Target, flagellar assembly factor FliW: MSWTSLTGGGRKNSRAGSPATVLPEAEDVEAATQRHAIVSTTRFGDLEIDQERVITMTAPFWGFPGSTRFFLQSHSGNSPLMWLQSIDDPALAFVVVPPAVIDREFKPPITGPVRKELGIDRDGDLDVLVILTVPAGRPREMTANLLAPVVINVRKRLAKQVLLDPVQYDPCWPVFG

Starting minibinder: MSEEEREEMEEEIRELLKELTPEELETYRSVVRKASEPGAPEGHTSKEFQIELAKELIERRRRRQ

The predicted pose of the binder on its target:
């Protein structure tokens, strides 16, 4: 599983930093950056994103039917937190972490139908992200949604939010106990 | 989402909840209450989530039979 290939953050486009920002020569930039796209975000401004890092949802997140394309943006420094930022809606991003950050014993069974939908052919393709709820001003009260994680095929860059057994998995697991 | 779509989802939820056993309904209510905590993403309490939750409780019962 390769977190690094999925967390390659977008570079801030120099055009987004000020009103006077000037683009490189358009044709040279287009030829050199056709594998990159500019993504607007309310949180980070405009970011230049490698199109190979775009994650496509096989079904929209529940409650967000217009958002099916995302990318992972590193939070900063050595933090395990990441943003799963919508490309379709600049204001939409989820705070996510690898499950081992929350609970090393969290190893949810991913069903055959989900694996087939995501095209997961081998164990190295499969990864899981857990969505966090971070209360404003009270980060020590953050919780993890262990009931509805995001399952991802890291090679094909396909993902789906899945619902696990609601008797066994807690939608608001306290991260700091 | 239109008002008609919201009403249709609410009716679907009501119909699904009628199919739950008392134990399953208690689980459903507990999960929804937890997911409604302040600061939770809108999707955690969405009608879509509630529908999927109820469906999973029904499917869980059928798999155990």
């Amino acid at each position: 599983m390769s977190w690094t290939s999925l967390t390659g953050g977008g570079r801030k486009n120099s055009r987004a930093g000020s009103p006077a920002t000037v683009l490189p020569e358009a044709e040279d930039v287009e030829a050199a950056t056709q594998r990159h796209a500019i993504v607007s975000t309310t949180r980070f401004g405009d970011l230049e994103i490698d199109q190979e890092r775009v994650i496509t949802m096989t079904a929209p997140f529940w409650g967000f039917p217009g958002s099916t394309r995302f990318f992972l943006q590193s939070h900063s420094g050595n933090s395990p937190l990441m943003w799963l930022q919508s490309i379709d809606d600049p204001a939409l991003a989820f705070v996510v972490v690898p499950p081992a950050v929350i609970d090393r014993e969290f190893k949810p069974p991913i069903t055959g139908p989900v694996r087939k939908e995501l095209g997961i052919d081998r164990d190295g393709d499969l990864d899981v992200l857990v969505i966090l709820t971070v209360p404003a001003g009270r980060p020590r009260e953050m919780t993890a949604n262990l009931l509805a994680p995001v399952v991802i095929n890291v090679r094909k860059r396909l993902a789906k939010q899945v619902l696990l057994d609601p008797v066994q998995y807690d939608p608001c697991w306290p991260v700091f106990g | 989402m239109s008002e008609e779509e919201r009403e249709e989802m609410e009716e679907e939820i009501r119909e699904l909840l009628k199919e739950l056993t008392p134990e399953e309904l208690e689980t459903y209510r507990s999960v929804v209450r937890k997911a409604s905590e302040p600061g939770a993403p809108e999707g955690h309490t969405s009608k879509e989530f509630q529908i999927e939750l109820a469906k999973e409780l029904i499917e869980r019962r059928r798999r155990r039979q």

All structures and binding effects described here are predicted by computation, and none has been measured.

## Mutant 1

What does p.Phe49Ala do to the starting design, the first parent?

Prediction: Predicted affinity is much lower. Binder Phe49, in helix 3, lies against target Trp62, Leu147 and Leu163, and with alanine there the model cannot place the binder reliably. A methyl group probably leaves too much of this hydrophobic patch uncovered.

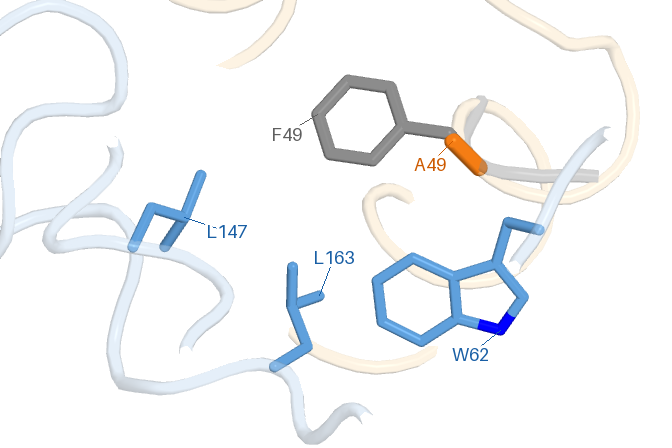
The p.Phe49Ala mutant overlaid on the parent's pose near target Trp62, Leu147 and Leu163, with the old side chain gray, the new one orange and target residues blue. Each close-up shows one of several predicted models, with close polar atoms joined by dashes; the discussion ignores those that don't recur across predictions.

## Mutant 2

How does p.Val31Tyr + p.His44Thr compare with the parent?

Prediction: The pair is computed to be strongly unfavorable. Binder Val31, in helix 2, grazes target Leu147, Pro166 and Pro171, while the binder's loop residue His44 rests on target Asn145 and hydrogen-bonds to it. The mutant has no dependable bound arrangement. Tyrosine may be too bulky or threonine too short, and either could be responsible.

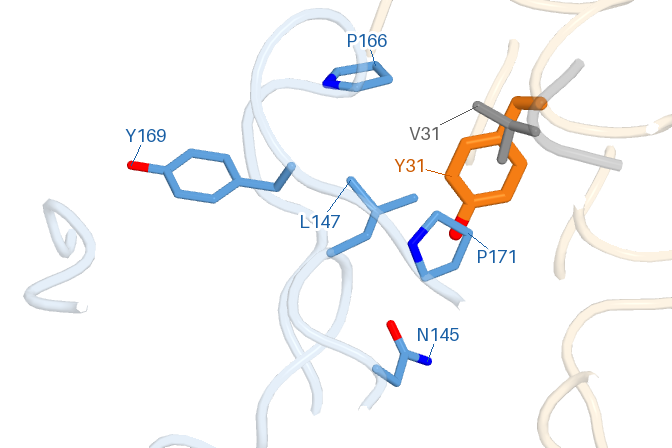
Substitution p.Val31Tyr near target Leu147, Pro166, Tyr169 and Pro171.

## Mutant 3

What follows from p.Ser46Met in the binder's loop?

Prediction: Predicted binding is greatly reduced. Binder Ser46 only brushes target Trp62 and Gly63, yet methionine leaves the binder's position uncertain. A light contact need not mean spare room: a long side chain may crowd the target's loop or disturb the binder's own.

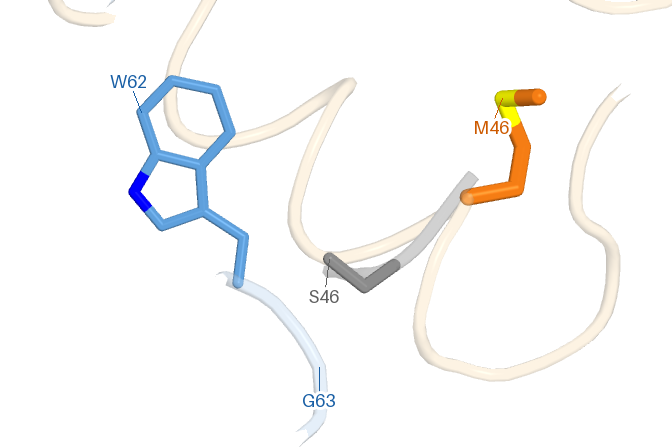
Substitution p.Ser46Met beside target Trp62 and Gly63.

## Mutant 4

And what of p.Ser46Leu?

Prediction: This substitution is predicted to be highly deleterious. The slight contact with target Trp62 and Gly63 again gives way to an unreliable model. Leucine and methionine are both larger than serine and lack its hydroxyl, so size, polarity or both may matter.

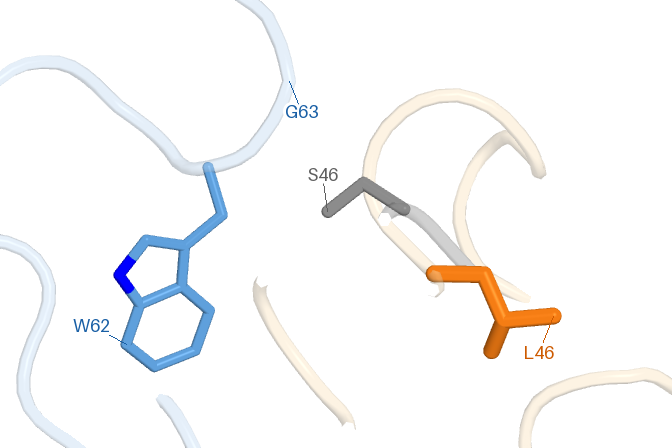
Substitution p.Ser46Leu beside target Trp62 and Gly63.

## Mutant 5

What is the effect of p.His44Gln?

Prediction: It is predicted to strengthen binding, and this mutant becomes the parent. Binder Gln44 keeps the hydrogen bond to target Asn145 but gives up histidine's packing against it. The salt bridge from binder Lys34 to target Asp170 also disappears. A flexible amide may pair with asparagine more comfortably than a ring does, although the contacts alone do not explain the gain.

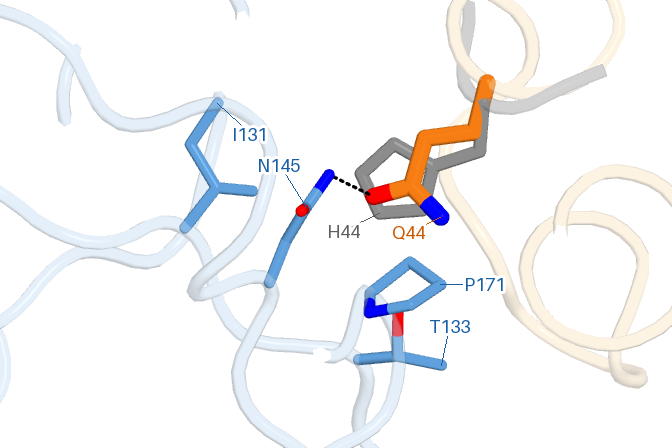
Substitution p.His44Gln near target Ile131, Thr133, Asn145 and Pro171.

## Mutant 6

How does the parent, now carrying Gln44, respond to p.Lys34Asn?

Prediction: Its predicted affinity is far lower. Even without its salt bridge, binder Lys34 reaches from helix 2 to lie on target Pro171 and Cys172. Asparagine yields no trustworthy complex, perhaps because it lacks both the long hydrocarbon stem for this packing and a positive charge near target Asp170.

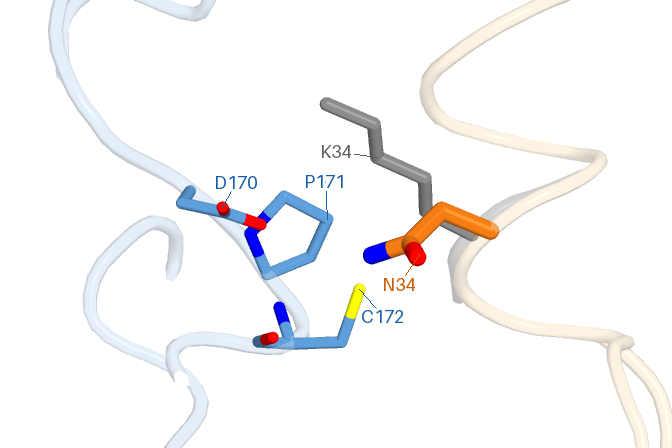
The p.Lys34Asn mutant overlaid on the parent's pose near target Asp170, Pro171 and Cys172.

## Mutant 7

What happens with p.Glu42Pro in the binder's loop?

Prediction: Predicted binding is essentially unchanged, and the substitution is not kept. Proline rests on target Phe64 as glutamate did, suggesting that this contact needs no charge. Binder Glu37 gains packing and a hydrogen bond with target Thr143, to no net benefit.

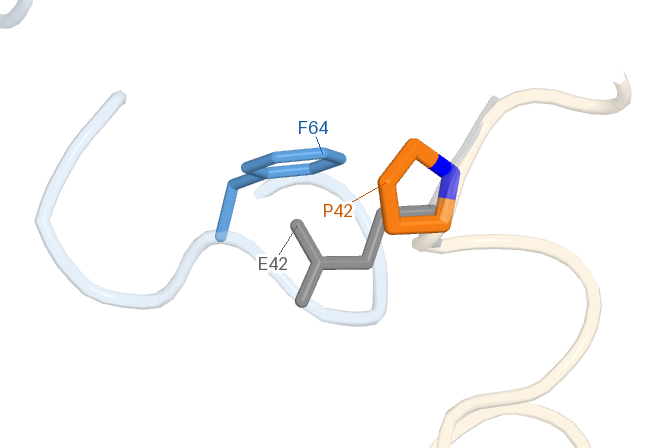
Substitution p.Glu42Pro beside target Phe64.

## Mutant 8

How does p.Arg60Ile fare?

Prediction: It is predicted to weaken binding severely. Binder Arg60, late in helix 3, forms a salt bridge with target Asp165 and lies against that residue and target Val167. With isoleucine, the model finds no convincing way to dock the binder. Losing arginine's charge and reach is the likely cause.

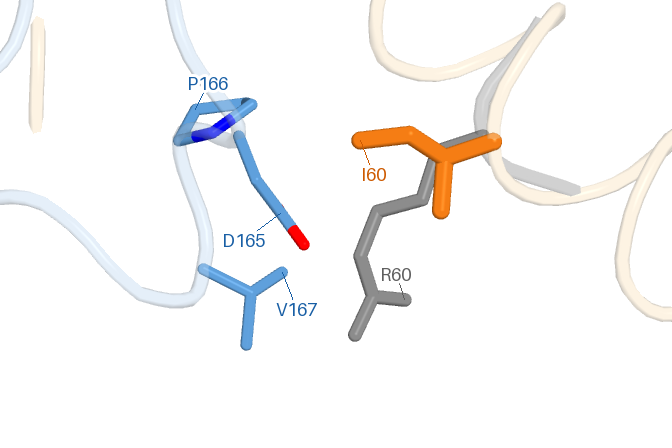
The p.Arg60Ile mutant overlaid on the parent's pose near target Asp165, Pro166 and Val167.

## Mutant 9

What does p.Glu52Thr + p.Glu56Arg do in helix 3?

Prediction: Predicted affinity is much lower. Binder Thr52 keeps the contact with target Trp62 and adds target Leu163, while binder Arg56 keeps target Leu163 and Pro166 and adds target Asp165. The Lys34 salt bridge also returns. However, binder Gln44 loses its hydrogen bond to target Asn145, binder Glu48 leaves target Trp62, and binder Phe49 leaves target Leu147. The binder may have shifted at a net cost, but neither substitution can be singled out.

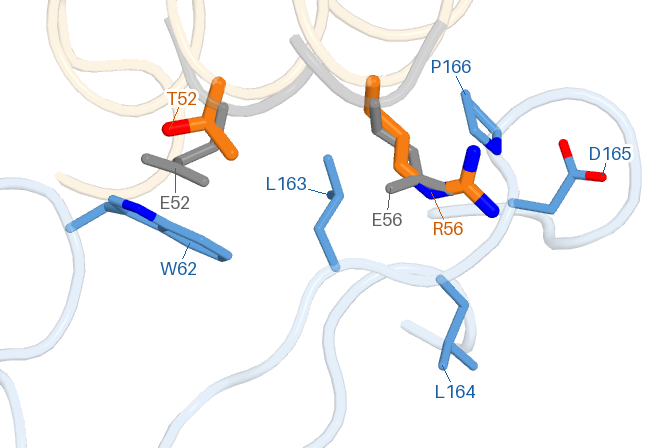
Substitutions p.Glu52Thr + p.Glu56Arg near target Trp62, Leu163, Asp165 and Pro166.

## Mutant 10

What comes of p.Glu8Arg in helix 1?

Prediction: The substitution is predicted to be neutral, so the parent stands. Neither glutamate nor arginine at binder position 8 touches the target consistently, which probably explains why reversing the charge matters so little.

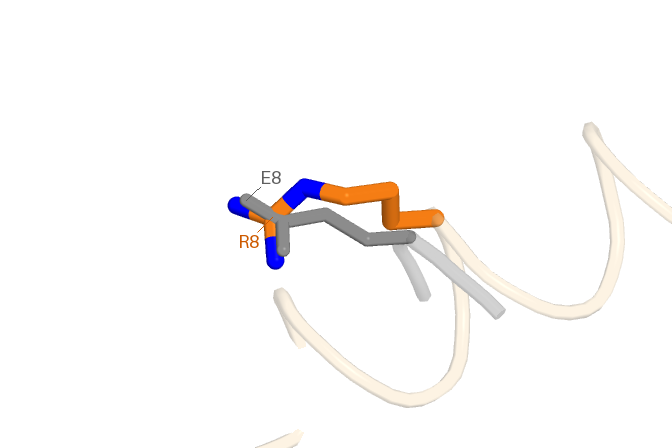
Substitution p.Glu8Arg, with no target residue close enough to be drawn.

## Mutant 11

What is expected of p.Pro41Leu + p.Glu52Ile?

Prediction: Predicted binding is sharply reduced. In the binder's loop, Pro41 sits on target Phe94, whereas Leu41 moves to target Asn145. Binder Gln44 trades its hydrogen bond with Asn145 for one with target Gln161. Binder Ile52 adds target Leu163 to its contact with target Trp62, but binder Glu48 and Phe49 lose the same contacts as in mutant 9, and smaller gains along helix 2 do not compensate. Both mutants put a β-branched residue at 52, a possible common cause, though losing the rigid proline could also reshape the loop.

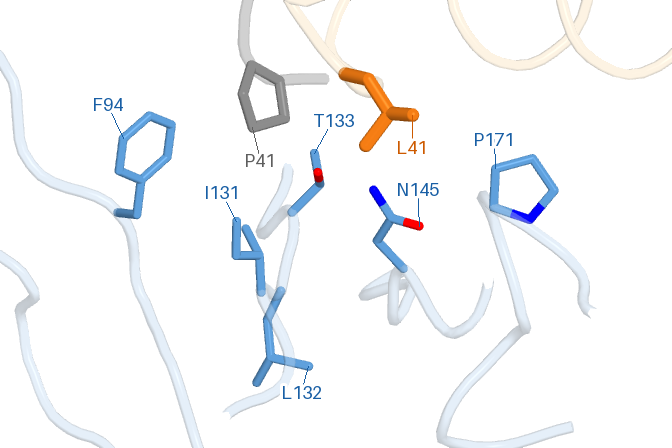
Substitution p.Pro41Leu near target Phe94, Ile131, Thr133 and Asn145.

## Mutant 12

What difference does p.Val31Ile make?

Prediction: One extra carbon is computed to be very unfavorable. Binder Ile31 presses on target Pro166, which valine only grazed. Binder Lys34 regains its salt bridge but loses target Pro171, and binder Pro41 slides from target Phe94 to Thr133. The space seems tight enough that a slightly larger residue displaces contacts elsewhere.

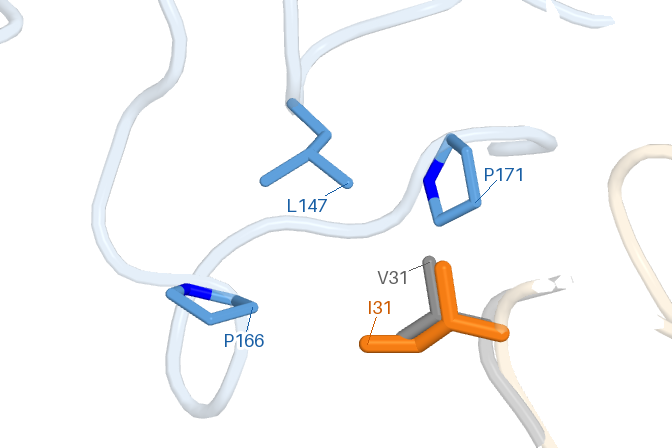
Substitution p.Val31Ile near target Leu147, Pro166 and Pro171.

## Mutant 13

Where does p.Ala35Leu + p.Glu56Leu leave the design?

Prediction: Predicted binding is about unchanged, and the parent is retained. Binder Leu35, in helix 2, touches target Pro171 as alanine did, and binder Leu56 keeps glutamate's contacts with target Leu163 and Pro166. Helix 2 gains packing from Thr27 to target Pro166 and from Val31 to target Leu147, along with the Lys34 salt bridge. In helix 3, Glu48 leaves target Trp62 and Phe49 leaves target Leu147, so gains and losses may cancel.

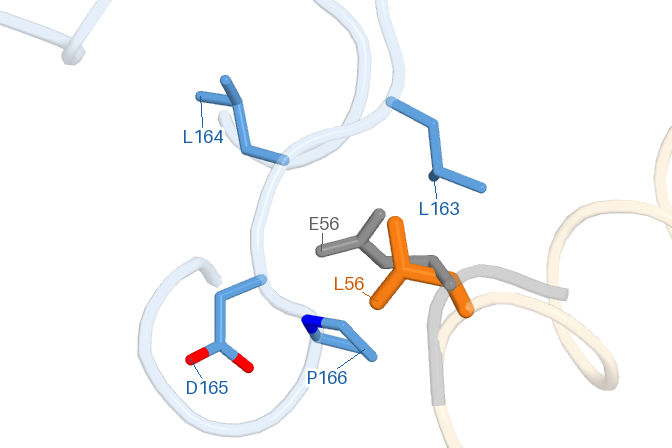
Substitution p.Glu56Leu near target Leu163, Leu164, Asp165 and Pro166.

## Mutant 14

What results from p.Glu48Gly + p.Leu53Met?

Prediction: Together they are predicted to be strongly deleterious. In the parent's helix 3, Glu48 touches target Trp62 and Leu53 lies on target Leu163 and Pro166. The mutant's placement is too uncertain to show new contacts. Glycine may loosen the helix, or methionine may fit less well than leucine, and the two effects cannot be separated.

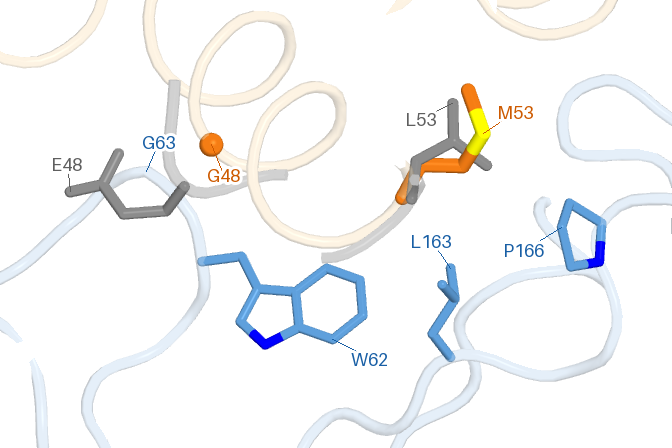
Substitutions p.Glu48Gly + p.Leu53Met near target Trp62, Gly63, Leu163 and Pro166.

## Mutant 15

How does p.Gln44Val affect the parent?

Prediction: Predicted affinity is far lower. The valine side chain cannot hydrogen-bond to target Asn145 and merely skims it and target Pro171. Binder Lys34 loses target Pro171 and Cys172, and binder Pro41 moves from target Phe94 to Thr133. Regaining the Lys34 salt bridge and adding binder Thr27 against target Pro166 do not make up for this. Position 44 appears to need a polar group with enough reach, which also fits threonine's part in mutant 2.

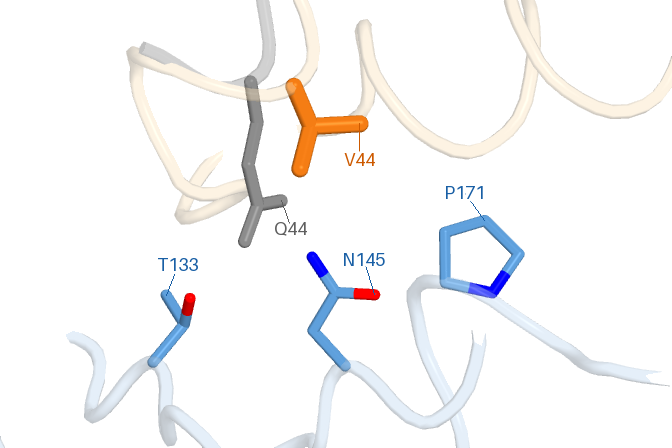
Substitution p.Gln44Val near target Thr133, Asn145 and Pro171.

## Mutant 16

What is the outcome of p.Ala35Leu + p.Glu56Lys?

Prediction: Predicted binding is improved, and both substitutions pass into the new parent. Binder Lys56 keeps target Leu163 and Pro166, adds target Leu164, and hydrogen-bonds to the backbone of Leu163. Binder Leu35 stays on target Pro171, Val31 settles against target Leu147 and Pro171, and Thr27 meets target Pro166. Binder Phe49 loses target Leu147, and binder Leu53 loses target Leu163.

Mutant 13 differs only in having leucine at 56, so lysine makes the difference between them, plausibly through its hydrogen bond or its charge near target Asp165. Positive charge is no guarantee, given Arg56 in mutant 9, and the separate contribution of Leu35 is unknown.

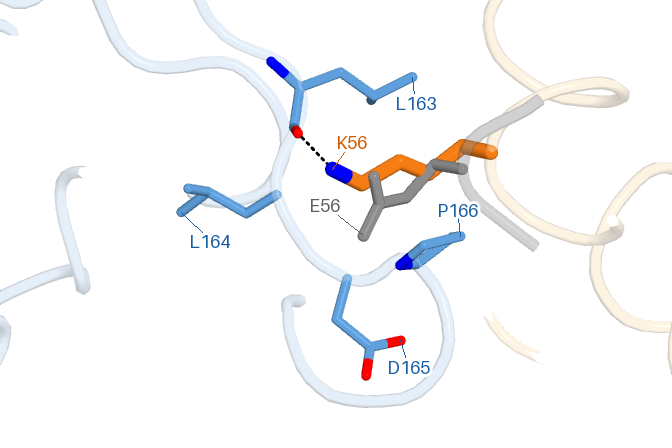
Substitution p.Glu56Lys near target Leu163, Leu164, Asp165 and Pro166.

## Mutant 17

What does p.Val31Glu do to this parent?

Prediction: It is predicted to weaken binding greatly and is not adopted. Binder Val31 now nestles against target Leu147 and Pro171, and with glutamate no credible complex emerges. A longer, charged side chain probably suits this tight, nonpolar spot poorly.

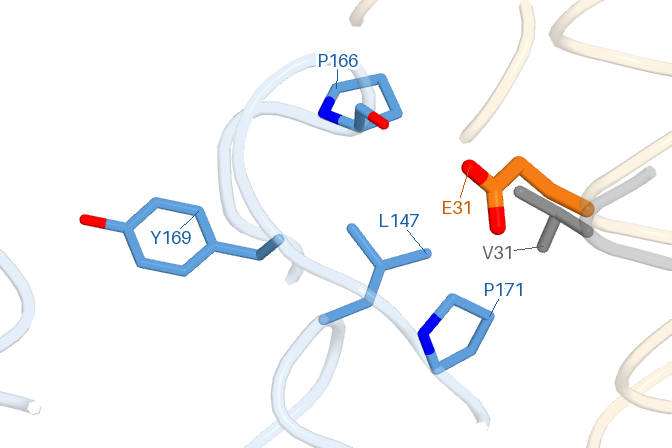
Substitution p.Val31Glu near target Leu147, Pro166, Tyr169 and Pro171.

## What FliW favors

The best design is mutant 16, which carries p.Ala35Leu + p.His44Gln + p.Glu56Lys relative to the start. Its predicted binding is greatly improved, and its interface is modelled with confidence.

Final sequence: MSEEEREEMEEEIRELLKELTPEELETYRSVVRKLSEPGAPEGQTSKEFQIELAKKLIERRRRRQ

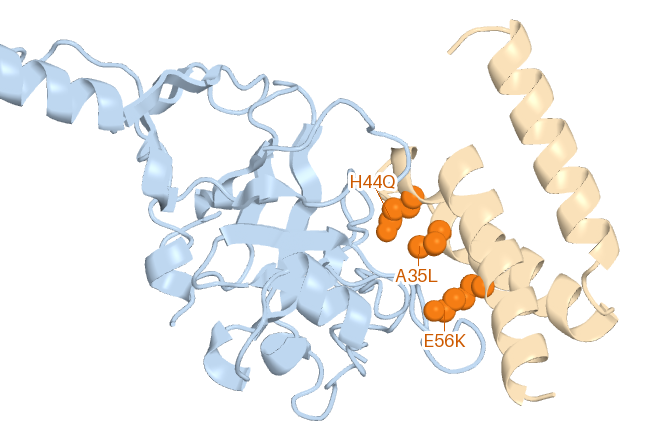
The whole final complex, with the target pale blue, the binder pale orange and the side chains that differ from the start as orange spheres.

In binder helix 3, the predictions favor a large hydrophobic residue, Phe49, on target Trp62 and Leu163, with Leu53 and Leu57 on target Pro166. They also favor two long, basic side chains: Lys56 for the backbone of target Leu163 and Arg60 for target Asp165. Glu48 and Glu52 are safest left alone, though neither is tested singly.

In binder helix 2, they favor a compact, nonpolar Val31 against target Leu147 and Pro171, with Leu35 accommodated nearby. Lys34 supplies the length to cover target Pro171 and Cys172, and in the final model it again pairs with target Asp170. That salt bridge also appears in several mutants with much lower predicted affinity, so it is a poor guide by itself.

In the binder's loop, they favor Gln44 as a hydrogen-bond partner for target Asn145 and a small, polar Ser46, which in the final model bonds to the backbone of target Gly63. Pro41 rests on target Phe94 and Ile131, and the backbone of Gly39 bonds to that of target Val134. Binder positions 8 and 42 tolerate the substitutions tried.

The predictions argue against added bulk at binder positions 31 and 46, negative charge at 31, and shorter replacements at 34, 44, 49 and 60. They also caution against new contacts that come at the cost of the hydrogen bond to target Asn145.